# A minibinder against a DUF2787 domain-containing protein

Target, a DUF2787 domain-containing protein from Gammaproteobacteria: MSLRLCRRSFNFRDPKYTADDGGYHPVEIRLEKDGEYWRFCYITDFCYVGSGYCAELAKDLDFDFDAGVFQNLFGTYPIEQGIEMYQIWEQNFVYYVMIAKVFDISFSVEE

Starting binder: DKKYKIISEILNDVKELQKKFRKKAKNKKEQMSESQIAIALALLLASDISDEELEKLRKEIKKVIKSDDDDDDDEKKYKKVRKLISKALDKI

Structure prediction before any mutation:
């Protein structure tokens, strides 16, 4: 019973974002309950790679706190090497959500 | 709208505490973990949490930050704020 309320996933999507026109990258954030705290499992930012009807969403930046790694289009690194990128990304993301209000937002409760 | 205003006030209130804590954090993982308050507040904004619950959270956080017991160091205050935000996340 408690396991079905252990996870939250949040999705942020700019409805105008397309491979051809650009826009704000989709973001997925997952939390998991750990004792008395919700901890971050991962934060993933996506972008289109390719063009036109061949374009596909791919991971652009991935901060995997459970595995202790950060990933970009060039490779996978220990998460400690991603701290400066994370801080810049976080500042921009908070601005996009709170000030520019560019995202349609949804979340789900998972077991 | 009202949720945005409330969350913005919380972010402003925790700004000084965050700055002080970041100066004390000695490793990159700790710095990254502690900056997640802003993300957690953005997630509360994204949820269906009520304005009333957010206002309650704002008042509770302000009480922790403005405590006359300055004997609590910034780390202890920061952890109390994180716990309050986690309890708010329980409600969504």
């Amino acid at each position: 019973m408690s396991l079905r309320l252990c996870r939250r996933s949040f999705n942020f999507r700019d409805p105008k974002y397309t491979a051809d026109d650009g826009g704000y990258h989709p973001v997925e954030i997952r939390l998991e309950k750990d004792g008395e705290y919700w901890r971050f499992c991962y934060i993933t930012d996506f972008c289109y790679v390719g063009s036109g009807y061949c374009a596909e969403l791919a991971k652009d930046l991935d901060f995997d706190f459970d595995a202790g790694v950060f990933q970009n289009l060039f490779g996978t690194y220990p998460i400690e090497q991603g701290i400066e990128m994370y801080q810049i990304w976080e500042q921009n993301f908070v601005y996009y959500v709170m000030i520019a209000k560019v995202f349609d937002i949804s979340f789900s409760v998972e077991e | 709208d009202k949720k945005y205003k409330i969350i913005s006030e919380i972010l402003n209130d925790v700004k000084e505490l965050q700055k002080k804590f970041r100066k004390k954090a000695k490793n990159k993982k700790e710095q990254m973990s502690e900056s997640q308050i802003a993300i957690a507040l953005a997630l509360l904004l994204a949820s269906d949490i009520s304005d009333e619950e957010l206002e309650k959270l704002r008042k509770e956080i302000k009480k922790v930050i403005k405590s006359d017991d300055d004997d609590d160091d910034d780390e202890k205050k920061y952890k109390k704020v994180r716990k309050l935000i986690s309890k708010a996340l329980d409600k969504i």

The target site combines helices, carrying I83, E90, V94 and M98, with strands, carrying F10, F12, K33, W38 and F40. All structures and outcomes here are computed predictions, untested by experiment.

Every mutation is in the binder. Each design is made from, and compared with, the reference: the best design so far, initially the starting binder.

## Helix 1

Q: Binder S8, in helix 1, has no steady contact with the target. What does S8A do?

A: Predicted binding is stronger, and S8A joins the reference. Alanine only grazes target M98, so its greater helix-forming tendency may be what helps. Elsewhere, binder Q31 gains target I83, binder A46 gains target F10, and binder L45 shifts from target M98 to I105.

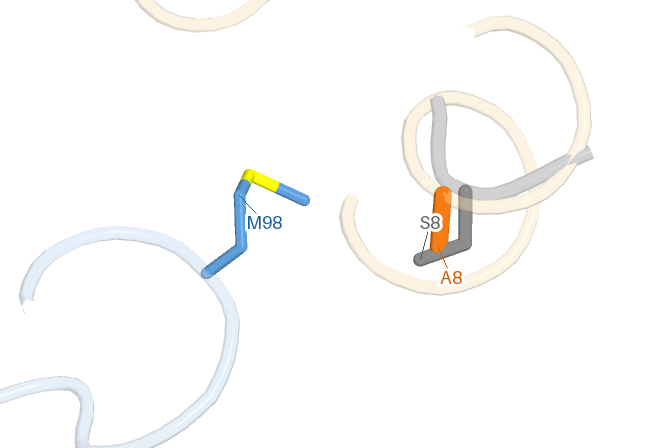
S8A beside target M98, with the old side chain gray, the new one orange and the target blue. Each close-up shows one of several predicted models, with close polar atoms joined by dashes; the text goes by what most predictions agree on, which may be fewer bonds.

Q: Binder L11, a turn further along, rests against target M98. How does L11A fare?

A: It is predicted to diminish binding. Alanine makes no steady target contact, and binder L45 loses target I105, although other contacts form. A methyl group is probably too short to cover the methionine.

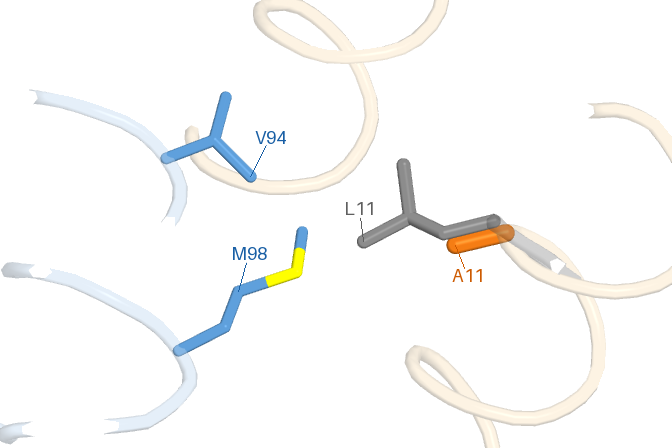
L11A with target V94 and M98.

## Helices 1 to 3

Q: Binder A38, in helix 3, brushes target E90 and V94, while binder I49, in a loop, has no steady partner. What follows from A38V+I49L?

A: A predicted gain, and both mutations are carried forward. Valine packs against target E90, while leucine still has no steady partner. Fuller packing by valine is a plausible cause, but neither mutation is tested alone.

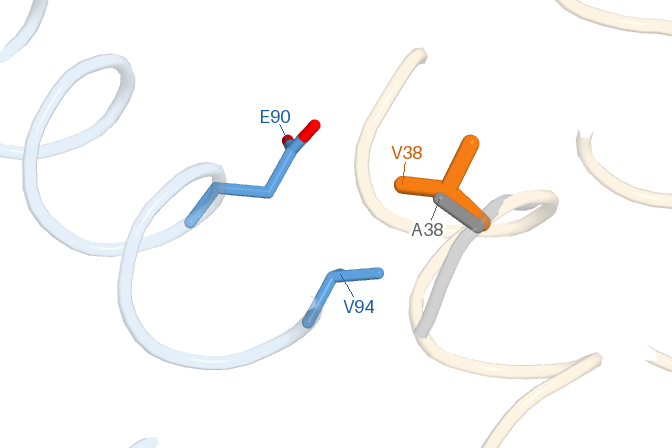
A38V with target E90 and V94.

Q: Binder Q31, in helix 2, lies against target I83. What does Q31I change?

A: Predicted binding is about the same, so the reference keeps glutamine. Isoleucine meets the same target residue, suggesting that extra hydrophobicity adds little here.

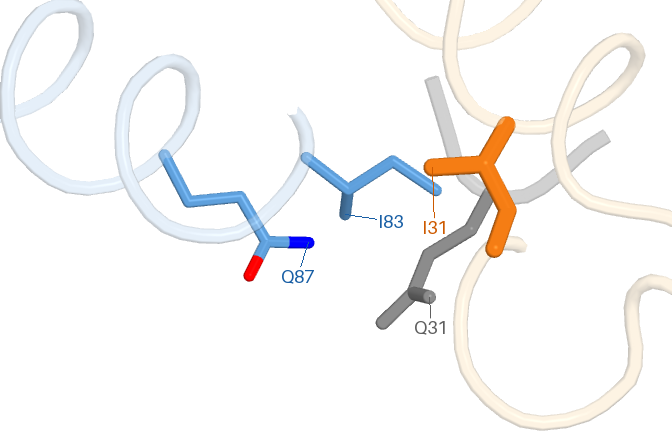
Q31I with target I83 and Q87.

Q: Binder D1, at the chain's start, skims target K101, and binder Y4, in helix 1, covers target M98 and K101. What about D1E+Y4L?

A: Predicted binding is far weaker. Glutamate has no steady contact, and leucine meets target I99 instead. Despite some new contacts, binder R22 loses its salt bridge to target E90, and binder L43 loses target I29 and L31. Removing the aromatic ring may shift the whole binder, though the mutations' effects cannot be separated.

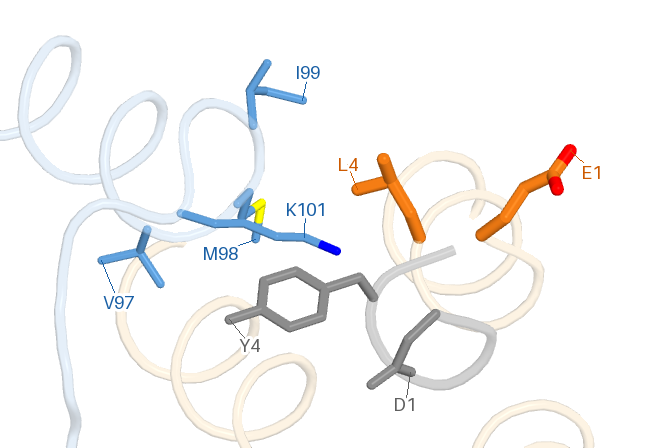
D1E+Y4L with target V97, M98, I99 and K101.

Q: Binder A8 sits at the edge of target M98. How does A8R compare?

A: It brings a predicted loss. Arginine packs against target M98 and I99 and hydrogen-bonds to the M98 backbone, but also approaches target K101. Repulsion between the positive charges may outweigh the added contacts.

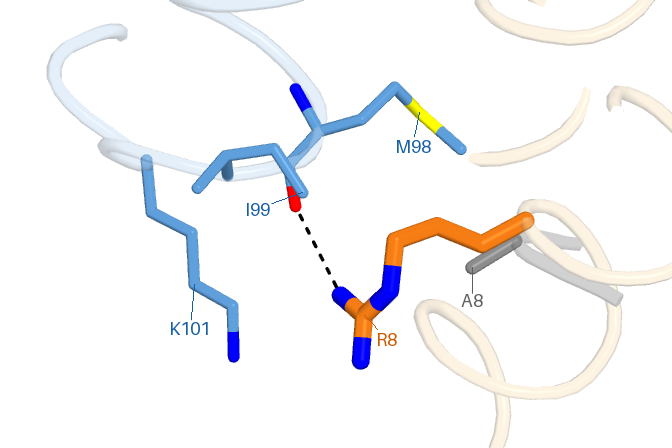
A8R with target M98, I99 and K101.

Q: In helix 3, binder V38 touches target E90, and binder L43 nestles among target F10, F12, I29, L31 and F40. What does V38N+L43Q do?

A: The pair is predicted to diminish binding. Asparagine hydrogen-bonds to target E90, but glutamine keeps only target F10 and F12. A polar amide probably suits this hydrophobic pocket poorly, although V38N may contribute too.

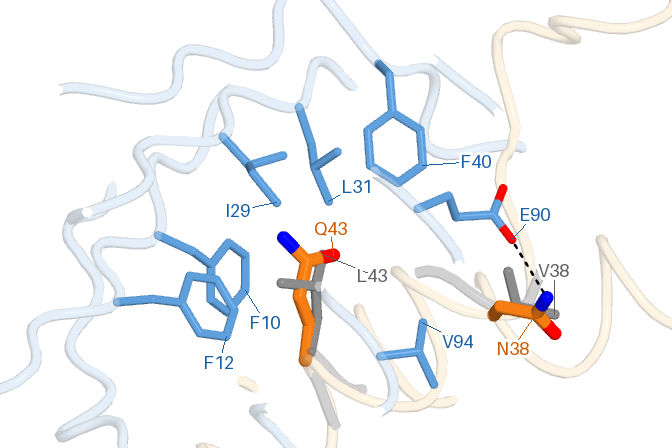
V38N+L43Q with target F10, F12, I29, L31, F40, E90 and V94.

## Charged side chains and their surroundings

Q: Binder K83, in helix 5, lies against target E36 and Y37 and forms a salt bridge with E36. What happens with K83A?

A: Predicted binding is weaker. Alanine retains only target Y37, which binder R82 no longer touches. Losing the charge pair is the likely cost.

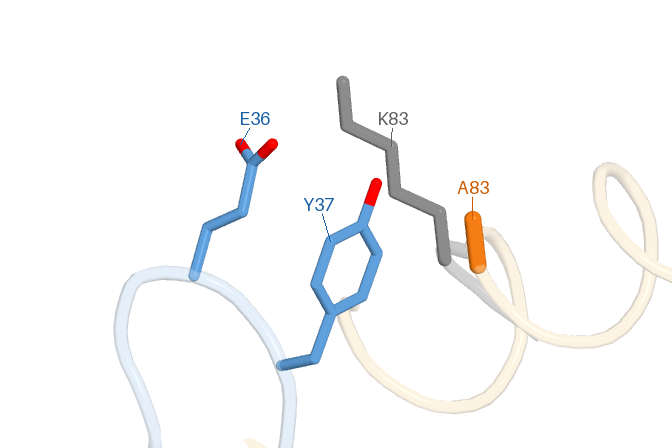
K83A with target E36 and Y37.

Q: Binder K29, in helix 2, leans on target E80. How does K29T fare?

A: The result is a predicted loss, even though threonine hydrogen-bonds to target E80. Lysine's positive charge may suit that acidic neighbour better, and threonine is less favorable in helices.

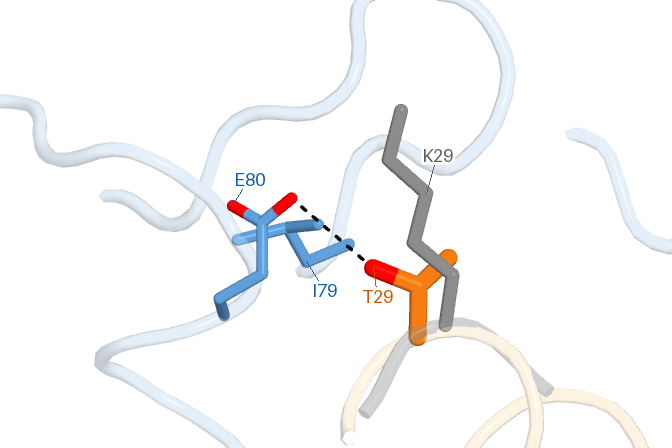
K29T with target I79 and E80.

Q: Binder D90, in helix 5, forms a salt bridge with target K33 and a hydrogen bond with target W38. What does D90L do?

A: It is predicted to diminish binding. Leucine packs against target K33, E36 and W38 but can make neither polar interaction, which probably explains the result. Other contacts rearrange too, with binder L11 leaving target M98 and binder R22 losing its bridge to target E90.

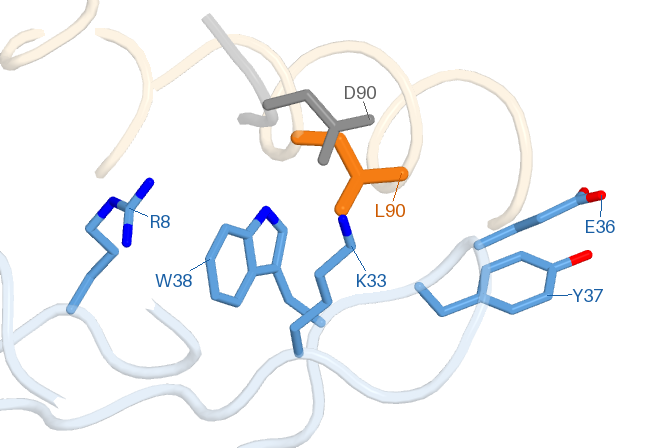
D90L with target K33, E36 and W38.

Q: Binder A46, in helix 3, touches target F10, while binder D90 pairs with target K33 and W38. What follows from A46F+D90Y?

A: A large predicted loss. Phenylalanine meets target I105 instead, which binder L45 loses. Tyrosine hydrogen-bonds to target K33, without the salt bridge or the bond to target W38. Crowding in helix 3 and the missing charge may both contribute.

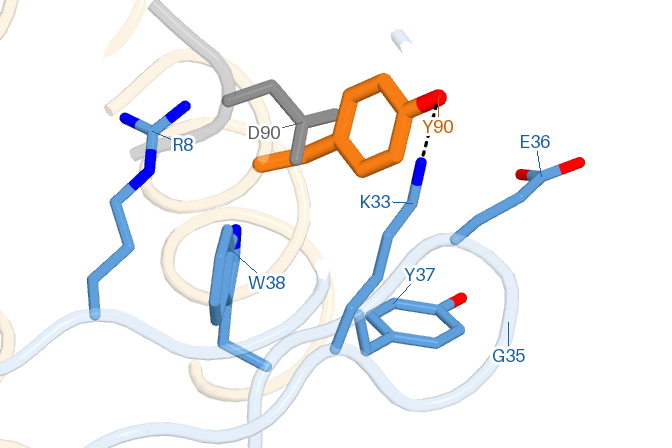
D90Y with target K33, E36, Y37 and W38.

Q: Binder S35, in helix 2, has no steady contact in the reference, and binder D90 holds target K33 and W38. What about S35Y+D90M?

A: Predicted binding is weaker. Tyrosine finds no steady partner, and methionine merely packs against target K33 and W38. S35Y is not isolated, but every design replacing this aspartate fares worse, suggesting that its charge matters.

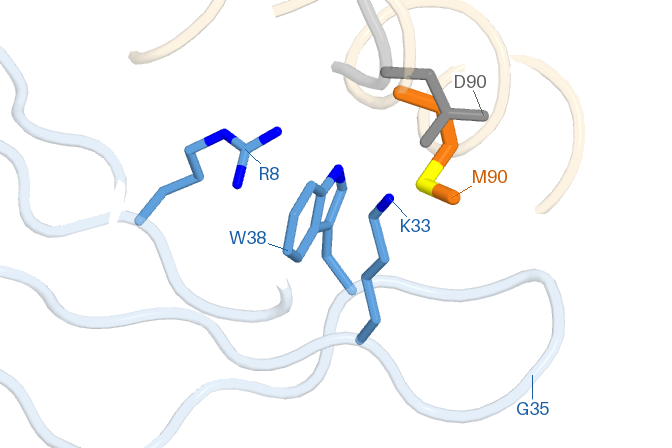
D90M with target R8, K33, G35 and W38.

## Around the target's nonpolar patches

Q: Binder A42, in helix 3, just reaches target V97, and the binder's last residue, I92, rests on target F10 and F107. How does A42W+I92E fare?

A: It is predicted to diminish binding sharply. Tryptophan spreads over target V94, V97 and M98, while binder I7 and L11 lose target M98 and binder R22 loses its bridge to target E90. Glutamate trades the aromatic contacts for a salt bridge with target R8. The bulky ring may displace helix 1 as the chain's end loses a hydrophobic anchor, but their shares are unknown.

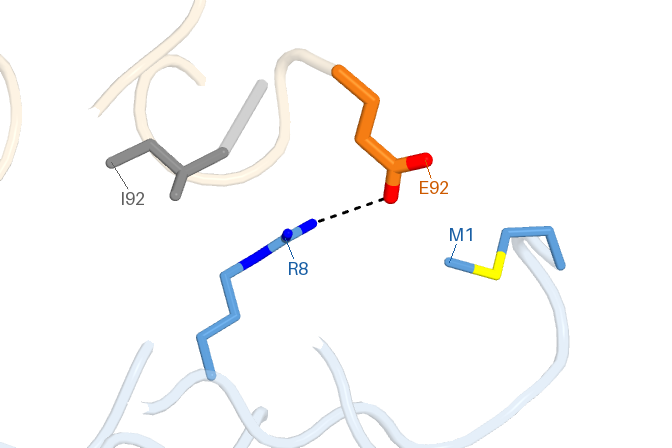
I92E with target M1 and R8, the old binder laid onto the new pose.

Q: Binder K28, in helix 2, touches target E80 and I83, and binder Q36, in the following loop, touches target F40. What does K28P+Q36L change?

A: Predicted binding is essentially unchanged, and neither mutation is kept. Leucine adds target F65 and Y86, while proline keeps only target E80, which binder K29 loses. The gains and losses may cancel.

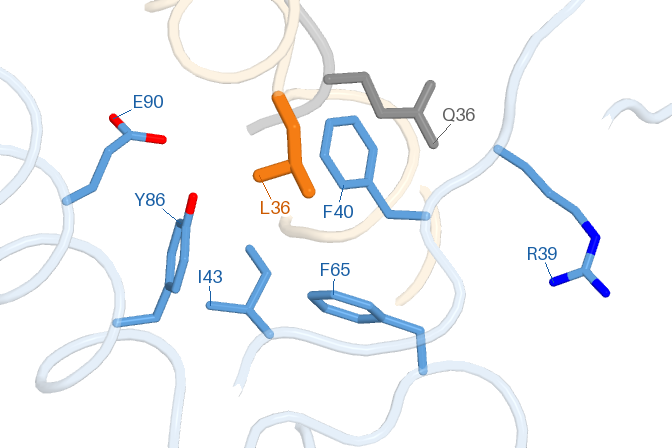
Q36L with target F40, F65 and Y86.

Q: Binder L11 packs against target M98 from helix 1. What does L11I do?

A: It is predicted to boost binding and joins the reference. Isoleucine keeps target M98, and distant binder S33 gains a backbone-to-backbone hydrogen bond with target F40. Unlike alanine, isoleucine preserves hydrophobic bulk, and its shape may seat the binder better, but the local contacts do not explain the gain.

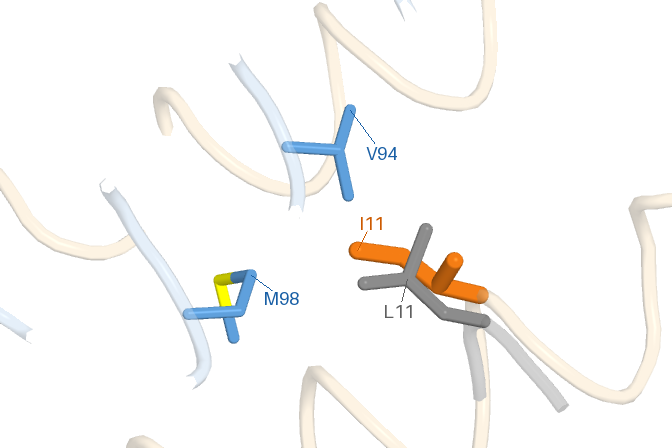
L11I with target V94 and M98.

Q: Binder L43 occupies the pocket of target F10, F12, I29, L31 and F40. How does L43F compare?

A: Predicted binding is far weaker. Phenylalanine touches the same residues, but binder S33 loses its backbone bond to target F40 and its contact with target F65, and binder Q36 loses a hydrogen bond to target Y86. The larger ring probably props the neighbouring segment away from the target.

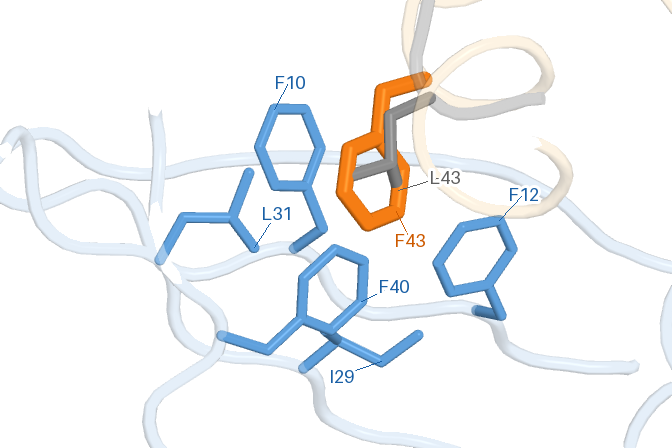
L43F with target F10, F12, I29, L31 and F40.

## The whole interface

The best design carries S8A+L11I+A38V+I49L. Its predicted binding is far stronger than the starting binder's, and its interface is modelled with confidence.

Final binder: DKKYKIIAEIINDVKELQKKFRKKAKNKKEQMSESQIVIALALLLASDLSDEELEKLRKEIKKVIKSDDDDDDDEKKYKKVRKLISKALDKI

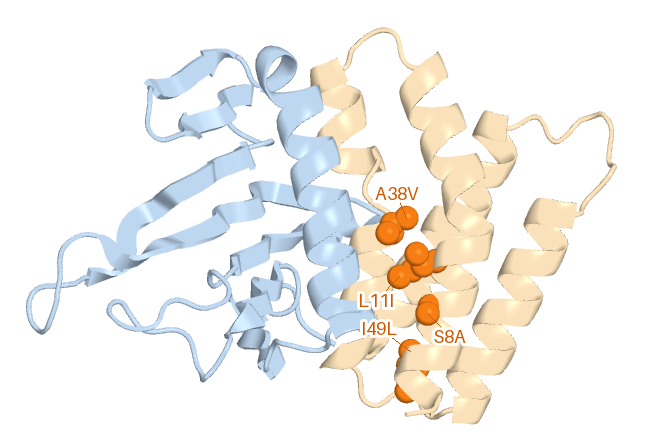
The final complex, with the target pale blue, the binder pale orange and side chains that differ from the start as orange spheres.

The predictions favor hydrophobic side chains of fitting size. In the pocket on the target's strands, binder position 43 does best with leucine, flanked by binder I39 and A46, with binder I92 on target F10 and F107. Target M98 is covered by binder Y4, I7, I11 and L45, and at position 11 isoleucine outperforms leucine, which outperforms alanine. Alanine suits binder position 8, and valine at 38 is favored together with leucine at 49.

They also favor complementary charges: binder D90 against target K33 and W38, binder K83 against target E36, binder K29 near target E80, and probably binder R22 against target E90. They argue against removing those charges, placing a positive charge near target K101, or enlarging binder L43 to phenylalanine. Less certainly, because the evidence comes from paired mutations, they disfavor bulky rings at binder positions 42 and 46, polar side chains at 43 and 92, and losing the ring at 4.